# Tuning a nanobody against a Listeria OB-fold protein

The target was an OB-fold domain-containing protein from Listeria, possibly just one domain of it. Its site combined a helical stretch with neighbouring strands and loops, and the binder was a 114-residue nanobody. All structures and binding outcomes here came from computation, and none was measured in an experiment.

Target sequence: MNLFLDGGAFSLYEYIKGTVTDISPEYIVIETGHIGYQIITGNPFSFSSLEGKETKVYLYQHVREDNISLFGFQTSEERYLFKKIAWRVWNWTEKCIGDYCCG

Starting nanobody: QVQLVESGGGLVQAGGSLRLSCAASGSIDNIDEEGWYRQAPGKQRELVAAIILGIMELYADSVKGRFTLSRDNAKNTVYLQMNSLKPEDTAVYYCNVYESGDYWGQGTQVTVSS

Folding the sequences together gives this model.
Amino acid sequence: MNLFLDGGAFSLYEYIKGTVTDISPEYIVIETGHIGYQIITGNPFSFSSLEGKETKVYLYQHVREDNISLFGFQTSEERYLFKKIAWRVWNWTEKCIGDYCCG
Amino acid sequence: QVQLVESGGGLVQAGGSLRLSCAASGSIDNIDEEGWYRQAPGKQRELVAAIILGIMELYADSVKGRFTLSRDNAKNTVYLQMNSLKPEDTAVYYCNVYESGDYWGQGTQVTVSS
Repeated sequence: MNLFLDGGAFSLYEYIKGTVTDISPEYIVIETGHIGYQIITGNPFSFSSLEGKETKVYLYQHVREDNISLFGFQTSEERYLFKKIAWRVWNWTEKCIGDYCCG
Repeated sequence: QVQLVESGGGLVQAGGSLRLSCAASGSIDNIDEEGWYRQAPGKQRELVAAIILGIMELYADSVKGRFTLSRDNAKNTVYLQMNSLKPEDTAVYYCNVYESGDYWGQGTQVTVSS
């Protein structure tokens, strides 16, 4: 049964606040409550000066049939713009060509 | 205005590789999204891969690990490297840029034979 393709109807996570404990080419890890959360971000190395420090990162949860991903943003405005564009891209159909659906 | 020209399509055997190019004419600063879509016979056009705000890459599940986006800013060109091609990848591939509206190329045919 194919129940979803866009993570249901809501986001579970607004932001995470914790310590940056790892920086990789595709993601960072923020630890809070003894749990390390892998957070995908466009420029993980911009967090180099924040390693070891308490950091707040705004989240977008993307749920697929076989994967759950957390995308992170330094501001809620960046996340909002990303969500608008990602929604258009991920839900794009030929019916949305023009200004009414995808504008 | 932006004009998009695709190239690099063709006929290839399964398991082979192709690299698609999308050259943009005109200024394309402040791009919200750029990427590739495809349309197989009798089906609707679907997302293949896109870059959102120049920050995050999205790939259709069917192409993850096989297809890679890249960009040459000096040439105003976006590339789609397609490896390990399968017959189900056969389609017309369109490049797309979104900046206050959609810009589409004319499409390039990719045919993967078994």

Residues are numbered sequentially along each chain, without an antibody numbering scheme. At the outset, the nanobody's CDR1 and CDR2 lay against the target's helical stretch from Leu81 to Trp90, with CDR2 also reaching target Thr41, Gly42 and Phe71. CDR3 met target Arg88, and the framework rested on target Trp92.

Each mutant carried one or two swaps in the nanobody and was compared with the incumbent, the best design up to that point.

## The three loops along the target's helix

The first mutant was S100D, at a CDR3 serine with no steady contact with the target. Predicted binding stayed put. Asp100 found no lasting partner either, so the added charge probably had little to act on. The starting design remained the incumbent.

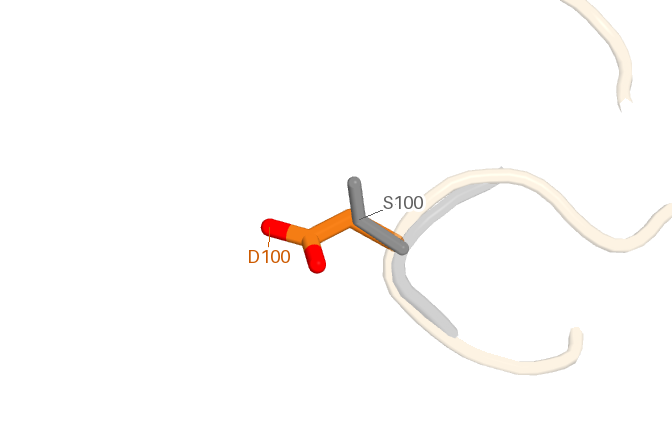
S100D, with the old binder overlaid on the new pose and no target residue near enough to draw; close-ups show old side chains in gray, new ones in orange and target residues in blue. These views use one predicted model apiece and draw its polar contacts as dashes; a bond that most other predictions lack is treated as absent in the text.

I52L/N96A changed Ile52 in CDR2, which lay against target Phe82, Ile85, Ala86 and Val89, and Asn96 in CDR3, which only grazed target Arg88. With both in place, the target was predicted to be engaged worse than by the incumbent. The mutant had no reliable pose. Leucine branches farther from the backbone than isoleucine and may have fitted the helix poorly, though N96A could also have been responsible.

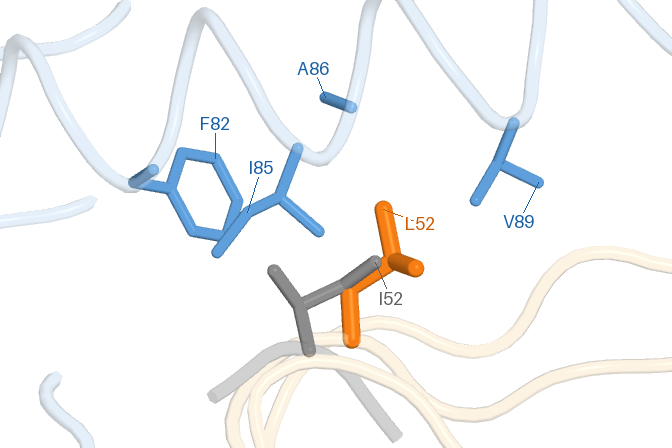
I52L beside target Phe82, Ile85, Ala86 and Val89.

D32K reversed the charge of a CDR1 aspartate that sat against target Ile85. The modelled binder held the target more firmly, and this mutant became the incumbent. Lys32 touched target Leu81 as well as Ile85, while the binder's Leu53 let go of Ile85. A chain of methylene groups probably suited this greasy patch better than a short acid did.

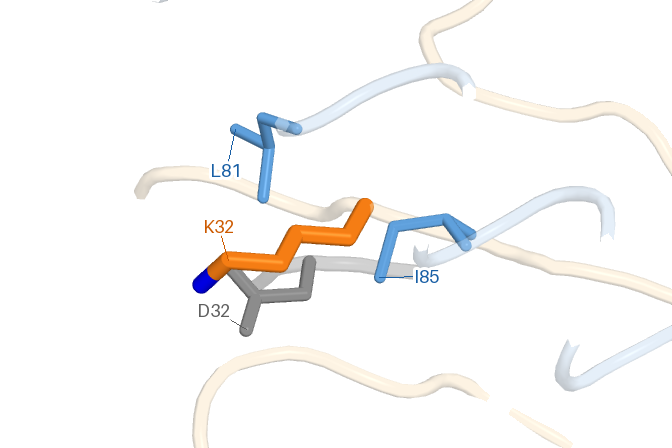
D32K with target Leu81 and Ile85.

I52E/I55G altered the helix contact at Ile52 together with Ile55, which now rested on target Gly42, Phe71, Phe73 and Phe82. The prediction was that the binder would bind far worse. No dependable pose emerged. Glutamate would put a charge against nonpolar residues, and glycine would leave the aromatic cluster uncovered, so either swap could have done the damage.

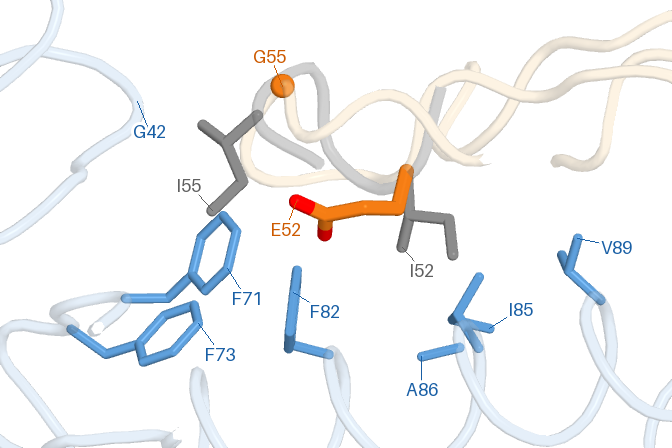
I52E/I55G overlaid on the earlier pose, near target Gly42, Phe71, Phe73, Phe82, Ile85, Ala86 and Val89.

I55R/D102S replaced the same Ile55 and also Asp102, the CDR3 residue that formed a salt bridge with target Arg88. The computed binding call was greatly weakened relative to the incumbent. The complex could not be placed with confidence. Plausibly, arginine was hard to bury among phenylalanines, and serine could not replace the ion pair.

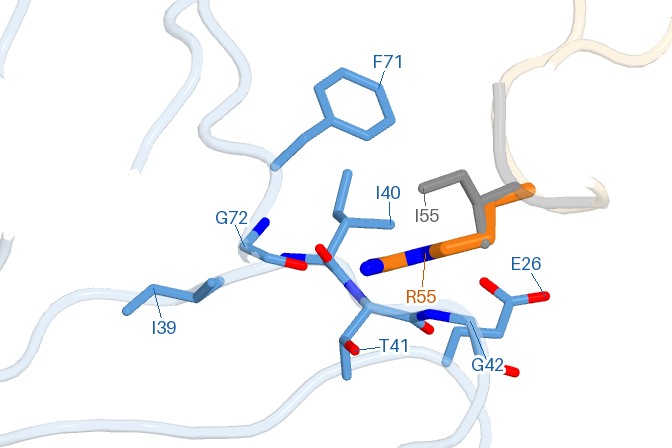
I55R overlaid on the earlier pose, near target Glu26, Ile40, Thr41, Gly42 and Phe71.

K32L exchanged the lysine lying on target Leu81 and Ile85 for an uncharged side chain. Predicted binding held about level, so Lys32 stayed. Leucine touched the same residues. This suggested that the earlier gain had come from losing the acid or adding nonpolar contact, more than from positive charge.

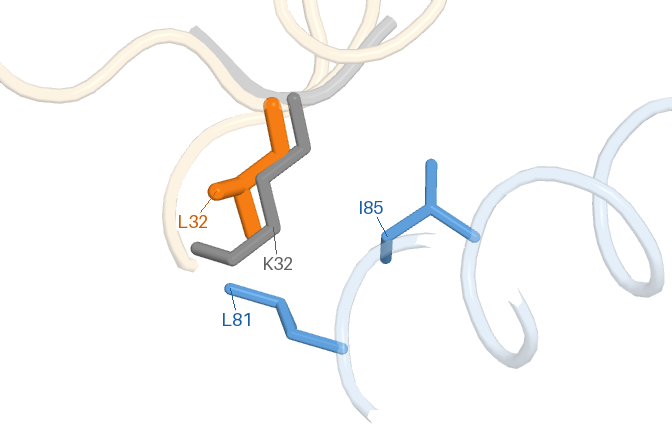
K32L with target Leu81 and Ile85.

I52W/I55N returned to the isoleucines that lay on the target's helix and phenylalanine cluster. With these swaps, modelled engagement was far worse than the incumbent's. No trustworthy pose was found. Tryptophan may have been too bulky for the helix face and asparagine too polar for the cluster, but their effects could not be separated.

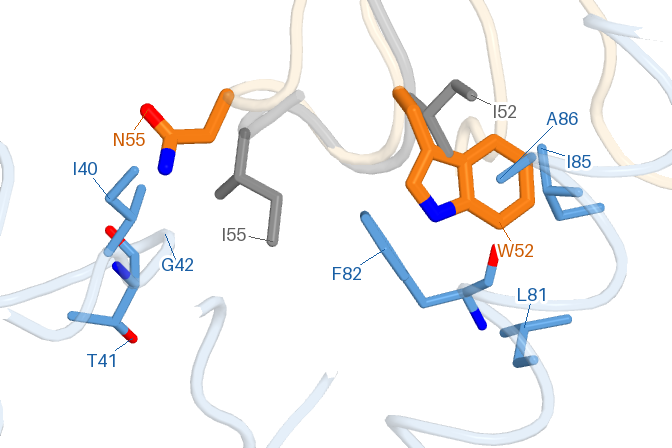
I52W/I55N overlaid on the earlier pose, near target Thr41, Gly42, Phe82, Ile85 and Ala86.

## CDR2 between the helix and the strands

E33S/I55M changed Glu33 in CDR1, which paired with target Arg88 and touched Val89, along with Ile55 in the aromatic cluster. The binder was predicted to hold the target more firmly, and the mutant took over as incumbent. Ser33 only brushed target Ile85 and Val89. Met55 kept the isoleucine's contacts and added target Thr41, while the binder's Leu53 regained Ile85. Flexible, nonpolar methionine may have settled better among the rings, although neither swap was tested alone. The Glu33 salt bridge was evidently dispensable in this combination.

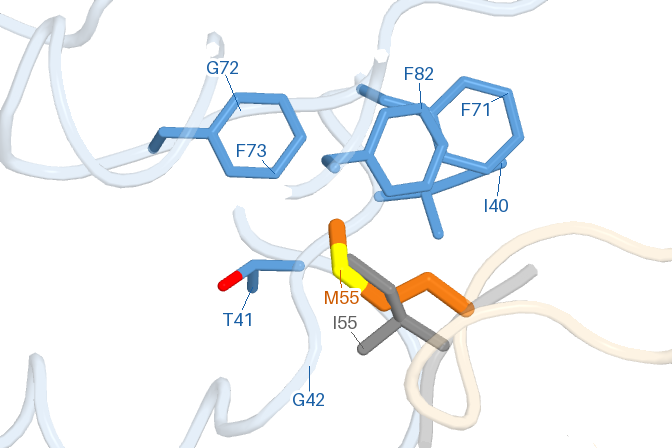
I55M among target Thr41, Gly42, Phe71, Phe73 and Phe82.

I52Q/L58F paired another swap at the Ile52 helix contact with one at Leu58, which lay on target Val89 and Trp90. Binding was expected to be far worse. Gln52 hydrogen-bonded to the backbone of target Phe82 and Ala86 but no longer touched Val89. Phe58 added target Ala86 to the leucine's contacts, and the binder's Leu53 lost Ile85. The new hydrogen bonds may not have repaid the cost of burying an amide, or the phenyl ring may have crowded the helix.

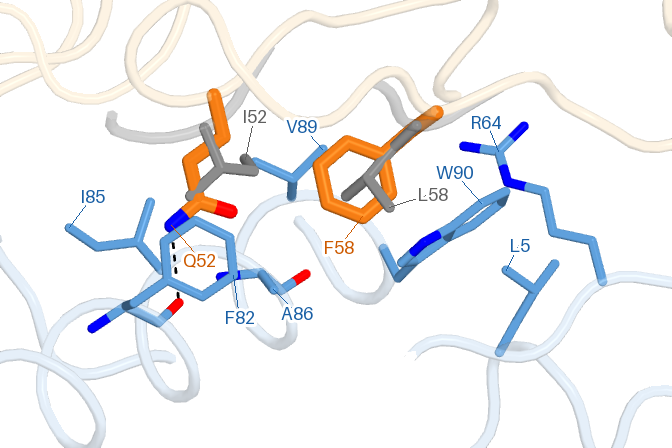
I52Q/L58F with target Phe82, Ile85, Ala86, Val89 and Trp90.

I52V/L58E changed the same pair, Ile52 on the helix face and Leu58 on target Val89 and Trp90. The predicted call improved, making this the new incumbent. Val52 retained all the isoleucine's partners, and Glu58 touched only Trp90. Elsewhere, the binder's Ala50 reached target Val89, its Glu57 gained a backbone hydrogen bond to target Arg64, and its Leu53 left Ile85. Valine keeps isoleucine's branching at the beta carbon in a smaller volume, which may have let CDR2 sit closer, but the gain belonged to the pair.

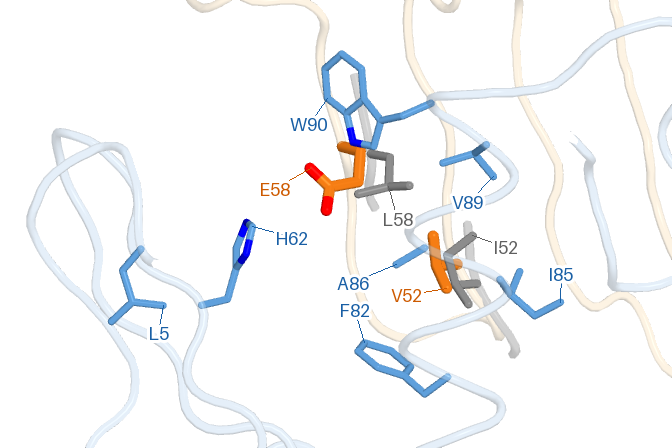
I52V/L58E with target Phe82, Ile85, Ala86, Val89 and Trp90.

E57I replaced the glutamate whose backbone had just bonded to target Arg64. Computed binding stayed about where it was, and the incumbent stood. Ile57 made the same hydrogen bond. A main-chain interaction can survive a change of side chain, which probably explained the tolerance.

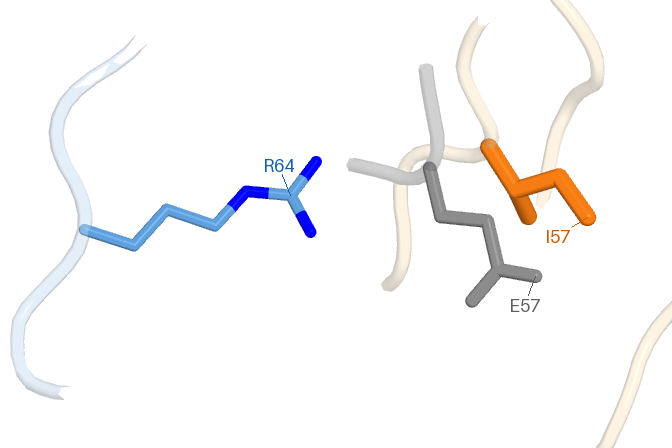
E57I next to target Arg64.

## CDR3 at Arg88 and the neighbouring loops

Y98S/S100Y moved a tyrosine along CDR3. The binder's Tyr98 had lain against target Arg88 and Gly98, hydrogen-bonding to the backbone of Gly98 and Asp99 and to the Asp99 side chain, whereas Ser100 had merely skimmed Gly98. The target was predicted to be engaged worse than by the incumbent. Ser98 made a hydrogen bond to Arg88, and Tyr100 hardly reached the target loop. The binder's Val52 lost target Val89, though Leu53 regained Ile85. The relocated ring apparently could not rebuild the original network.

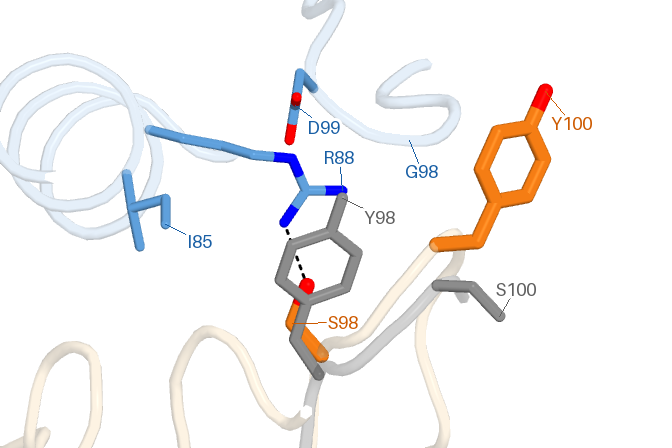
Y98S/S100Y with target Ile85, Arg88, Gly98 and Asp99.

M55F/S100D changed Met55, which touched target Thr41, Gly42 and the phenylalanine cluster, and the lightly engaged Ser100. The modelled binder held the target less firmly. Phe55 had the same partners as methionine, and Asp100 had no steady ones. Since S100D had been neutral in the starting design, suspicion fell on the rigid ring at position 55, although the contacts did not explain the drop.

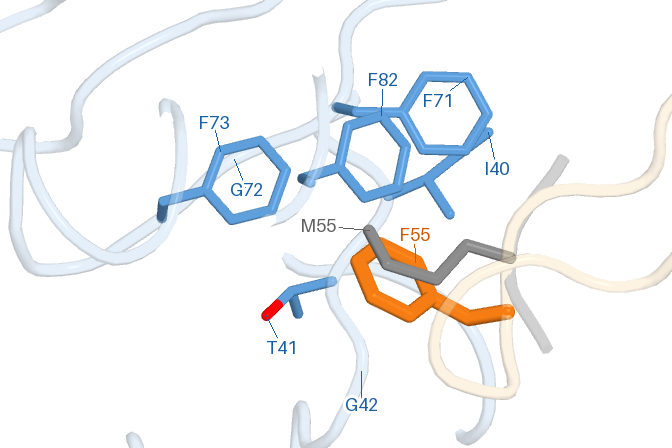
M55F among target Thr41, Gly42, Phe71, Phe73 and Phe82.

Y98M/D102R replaced Tyr98, with its network to the target loop, and Asp102, which now hydrogen-bonded to target Trp92 besides pairing with Arg88. The binder was expected to bind far worse. Its pose was too uncertain to read contacts from. Methionine lacks tyrosine's hydroxyl, and Arg102 would bring a like charge toward Arg88, so both swaps were plausible causes.

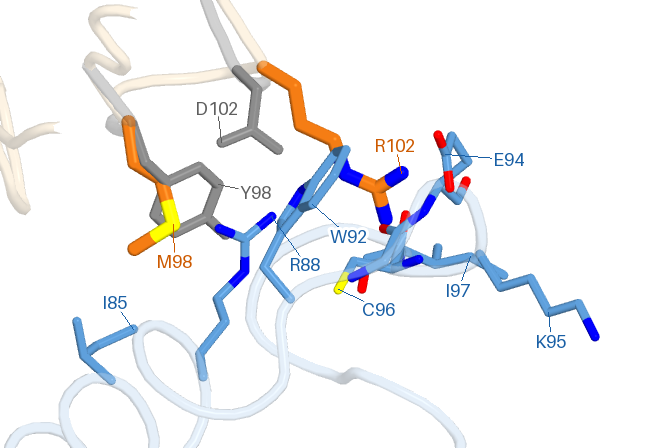
Y98M/D102R overlaid on the earlier pose, near target Ile85, Arg88, Trp92 and Glu94.

M56W/Y59V altered Met56, which lay on target His62, Phe71 and Phe82, and Tyr59, which made glancing contact with target Trp90. The computed call was weakened relative to the incumbent. Val59 still only grazed Trp90, but Trp56 left His62 and spread over target Thr41, Gly42 and the phenylalanines. The binder's Met55 lost Thr41, and its Val52 lost Ala86 and Val89. The large indole may have competed with Met55 and pushed CDR2 away from the helix.

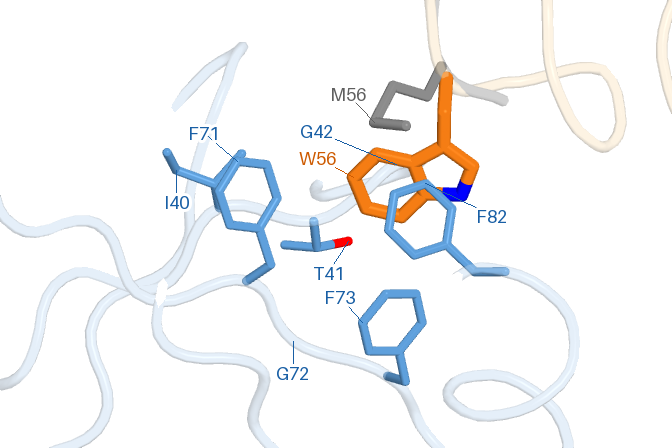
M56W, with the old binder overlaid on the new pose, near target Thr41, Gly42, Phe71, Phe73 and Phe82.

L53K/D102N changed Leu53, resting on target Phe82, and Asp102, bonded to target Arg88 and Trp92. Predicted binding went down sharply. Lys53 touched Phe82 and Ile85, while Asn102 scarcely met either of the aspartate's partners. The binder's Tyr98 also lost its hold on target Gly98, and its Lys32 lost a salt bridge that the incumbent made to target Asp99. Asparagine resembles aspartate in shape, so the missing charge was a likely cause, though the new lysine may have contributed.

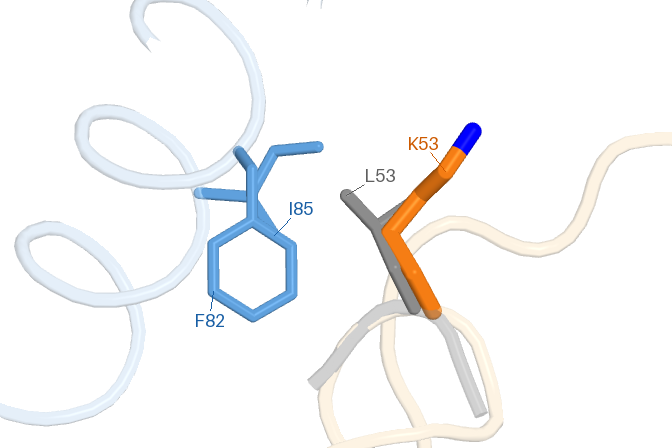
L53K with target Phe82 and Ile85.

Y98V, made alone, removed the tyrosine linking target Arg88, Gly98 and Asp99. With it in place, modelled engagement was worse than the incumbent's. Val98 touched only Arg88. The binder's Asp102 lost its bond to target Trp92 and its Val52 lost Val89, while Leu53 picked up Ile85. This isolated a role for the tyrosine, probably through the reach of its ring and hydroxyl.

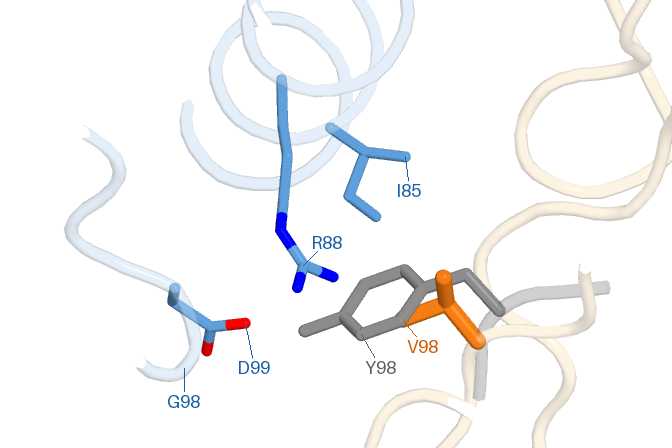
Y98V with target Ile85, Arg88, Gly98 and Asp99.

L53F/E58D enlarged the leucine on target Phe82 and shortened the glutamate on target Trp90. The binder was predicted to hold the target about as firmly, and the incumbent was kept. Phe53 extended to target Phe73, Leu81 and Ile85, and Asp58 added a hydrogen bond to Trp90, but the binder's Met55 lost Phe82. Gains and losses may have cancelled, a reminder that extra contacts need not improve a design.

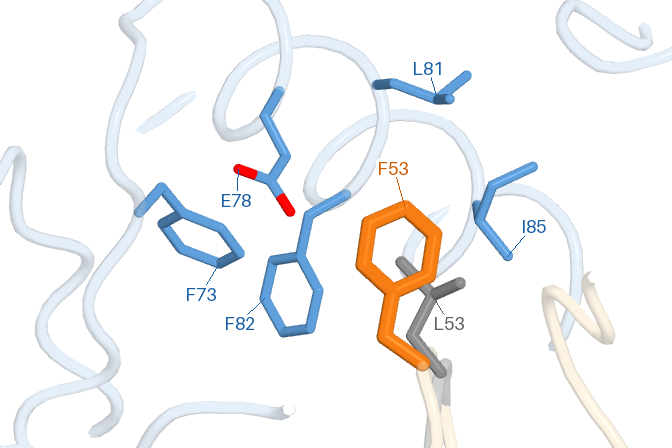
L53F with target Phe73, Leu81, Phe82 and Ile85.

S33I/Y98S changed Ser33, in light contact with target Ile85 and Val89, and Tyr98, bound to target Arg88, Gly98 and Asp99. The expectation was that the binder would bind worse. Ile33 nestled against Ile85, Arg88 and Val89, while Ser98 only brushed Arg88. The binder's Leu53, Met56 and Glu58 gained contacts, but its Lys32 lost the salt bridge to target Asp99, and framework Tyr37 and Leu47 lost interactions with target Val89 and Trp90. The added packing apparently did not make up for the missing tyrosine.

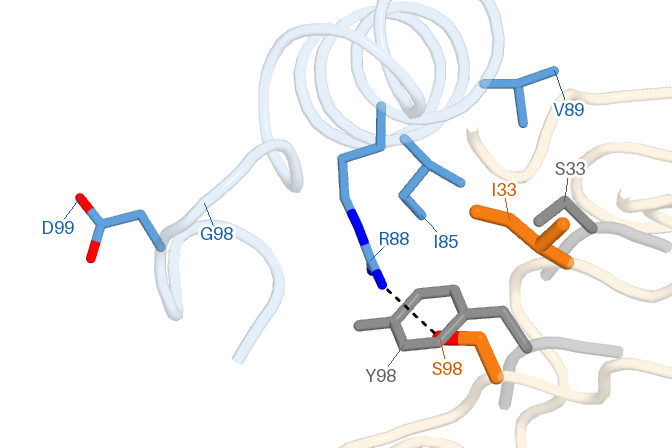
S33I/Y98S with target Ile85, Arg88, Val89, Gly98 and Asp99.

## The whole interface

The best design was the incumbent established by I52V/L58E, carrying D32K/E33S/I52V/I55M/L58E. It was predicted to bind far better than the start, with moderate confidence in the modelled interface.

Final nanobody: QVQLVESGGGLVQAGGSLRLSCAASGSIDNIKSEGWYRQAPGKQRELVAAIVLGMMEEYADSVKGRFTLSRDNAKNTVYLQMNSLKPEDTAVYYCNVYESGDYWGQGTQVTVSS

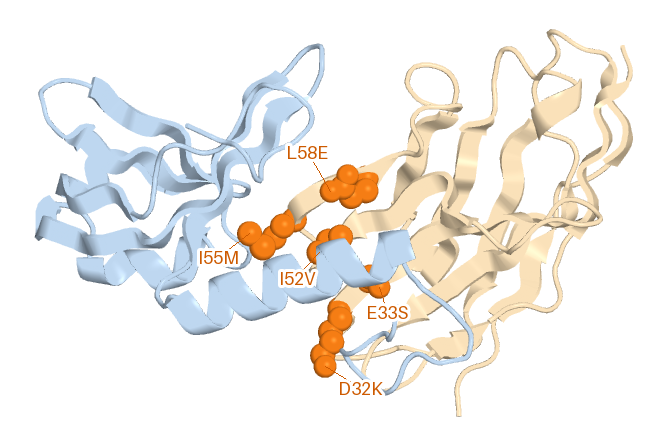
The final complex, with the target in pale blue, the binder in pale orange and side chains that differ from the start as orange spheres.

The predictions favored a nonpolar CDR2 of carefully matched size. Against target Phe82, Ile85, Ala86 and Val89, binder position 52 did best with a beta-branched residue, valine or isoleucine. Methionines at 55 and 56 suited the region around target Phe71 and Phe82. Mutants with leucine, tryptophan or polar residues at 52, glycine, polar residues or phenylalanine at 55, or tryptophan at 56 all fared worse, though each carried a second swap.

In CDR3, the predictions favored keeping Tyr98 to link target Arg88 with Gly98 and Asp99, and an acid at 102 to pair with Arg88. Every mutant lacking either was predicted to bind worse. Framework Tyr37, Leu47 and Trp104, never varied, covered target Val89, Trp90 and Trp92.

Around these contacts there was more freedom. Binder position 32 preferred lysine or leucine to aspartate, 33 managed with serine, 58 accommodated either acid, and 57 and 100 each tolerated a swap. Overall, the predictions favored snug nonpolar packing braced by the tyrosine and aspartate of CDR3, while avoiding extra bulk or buried polar groups at the centre.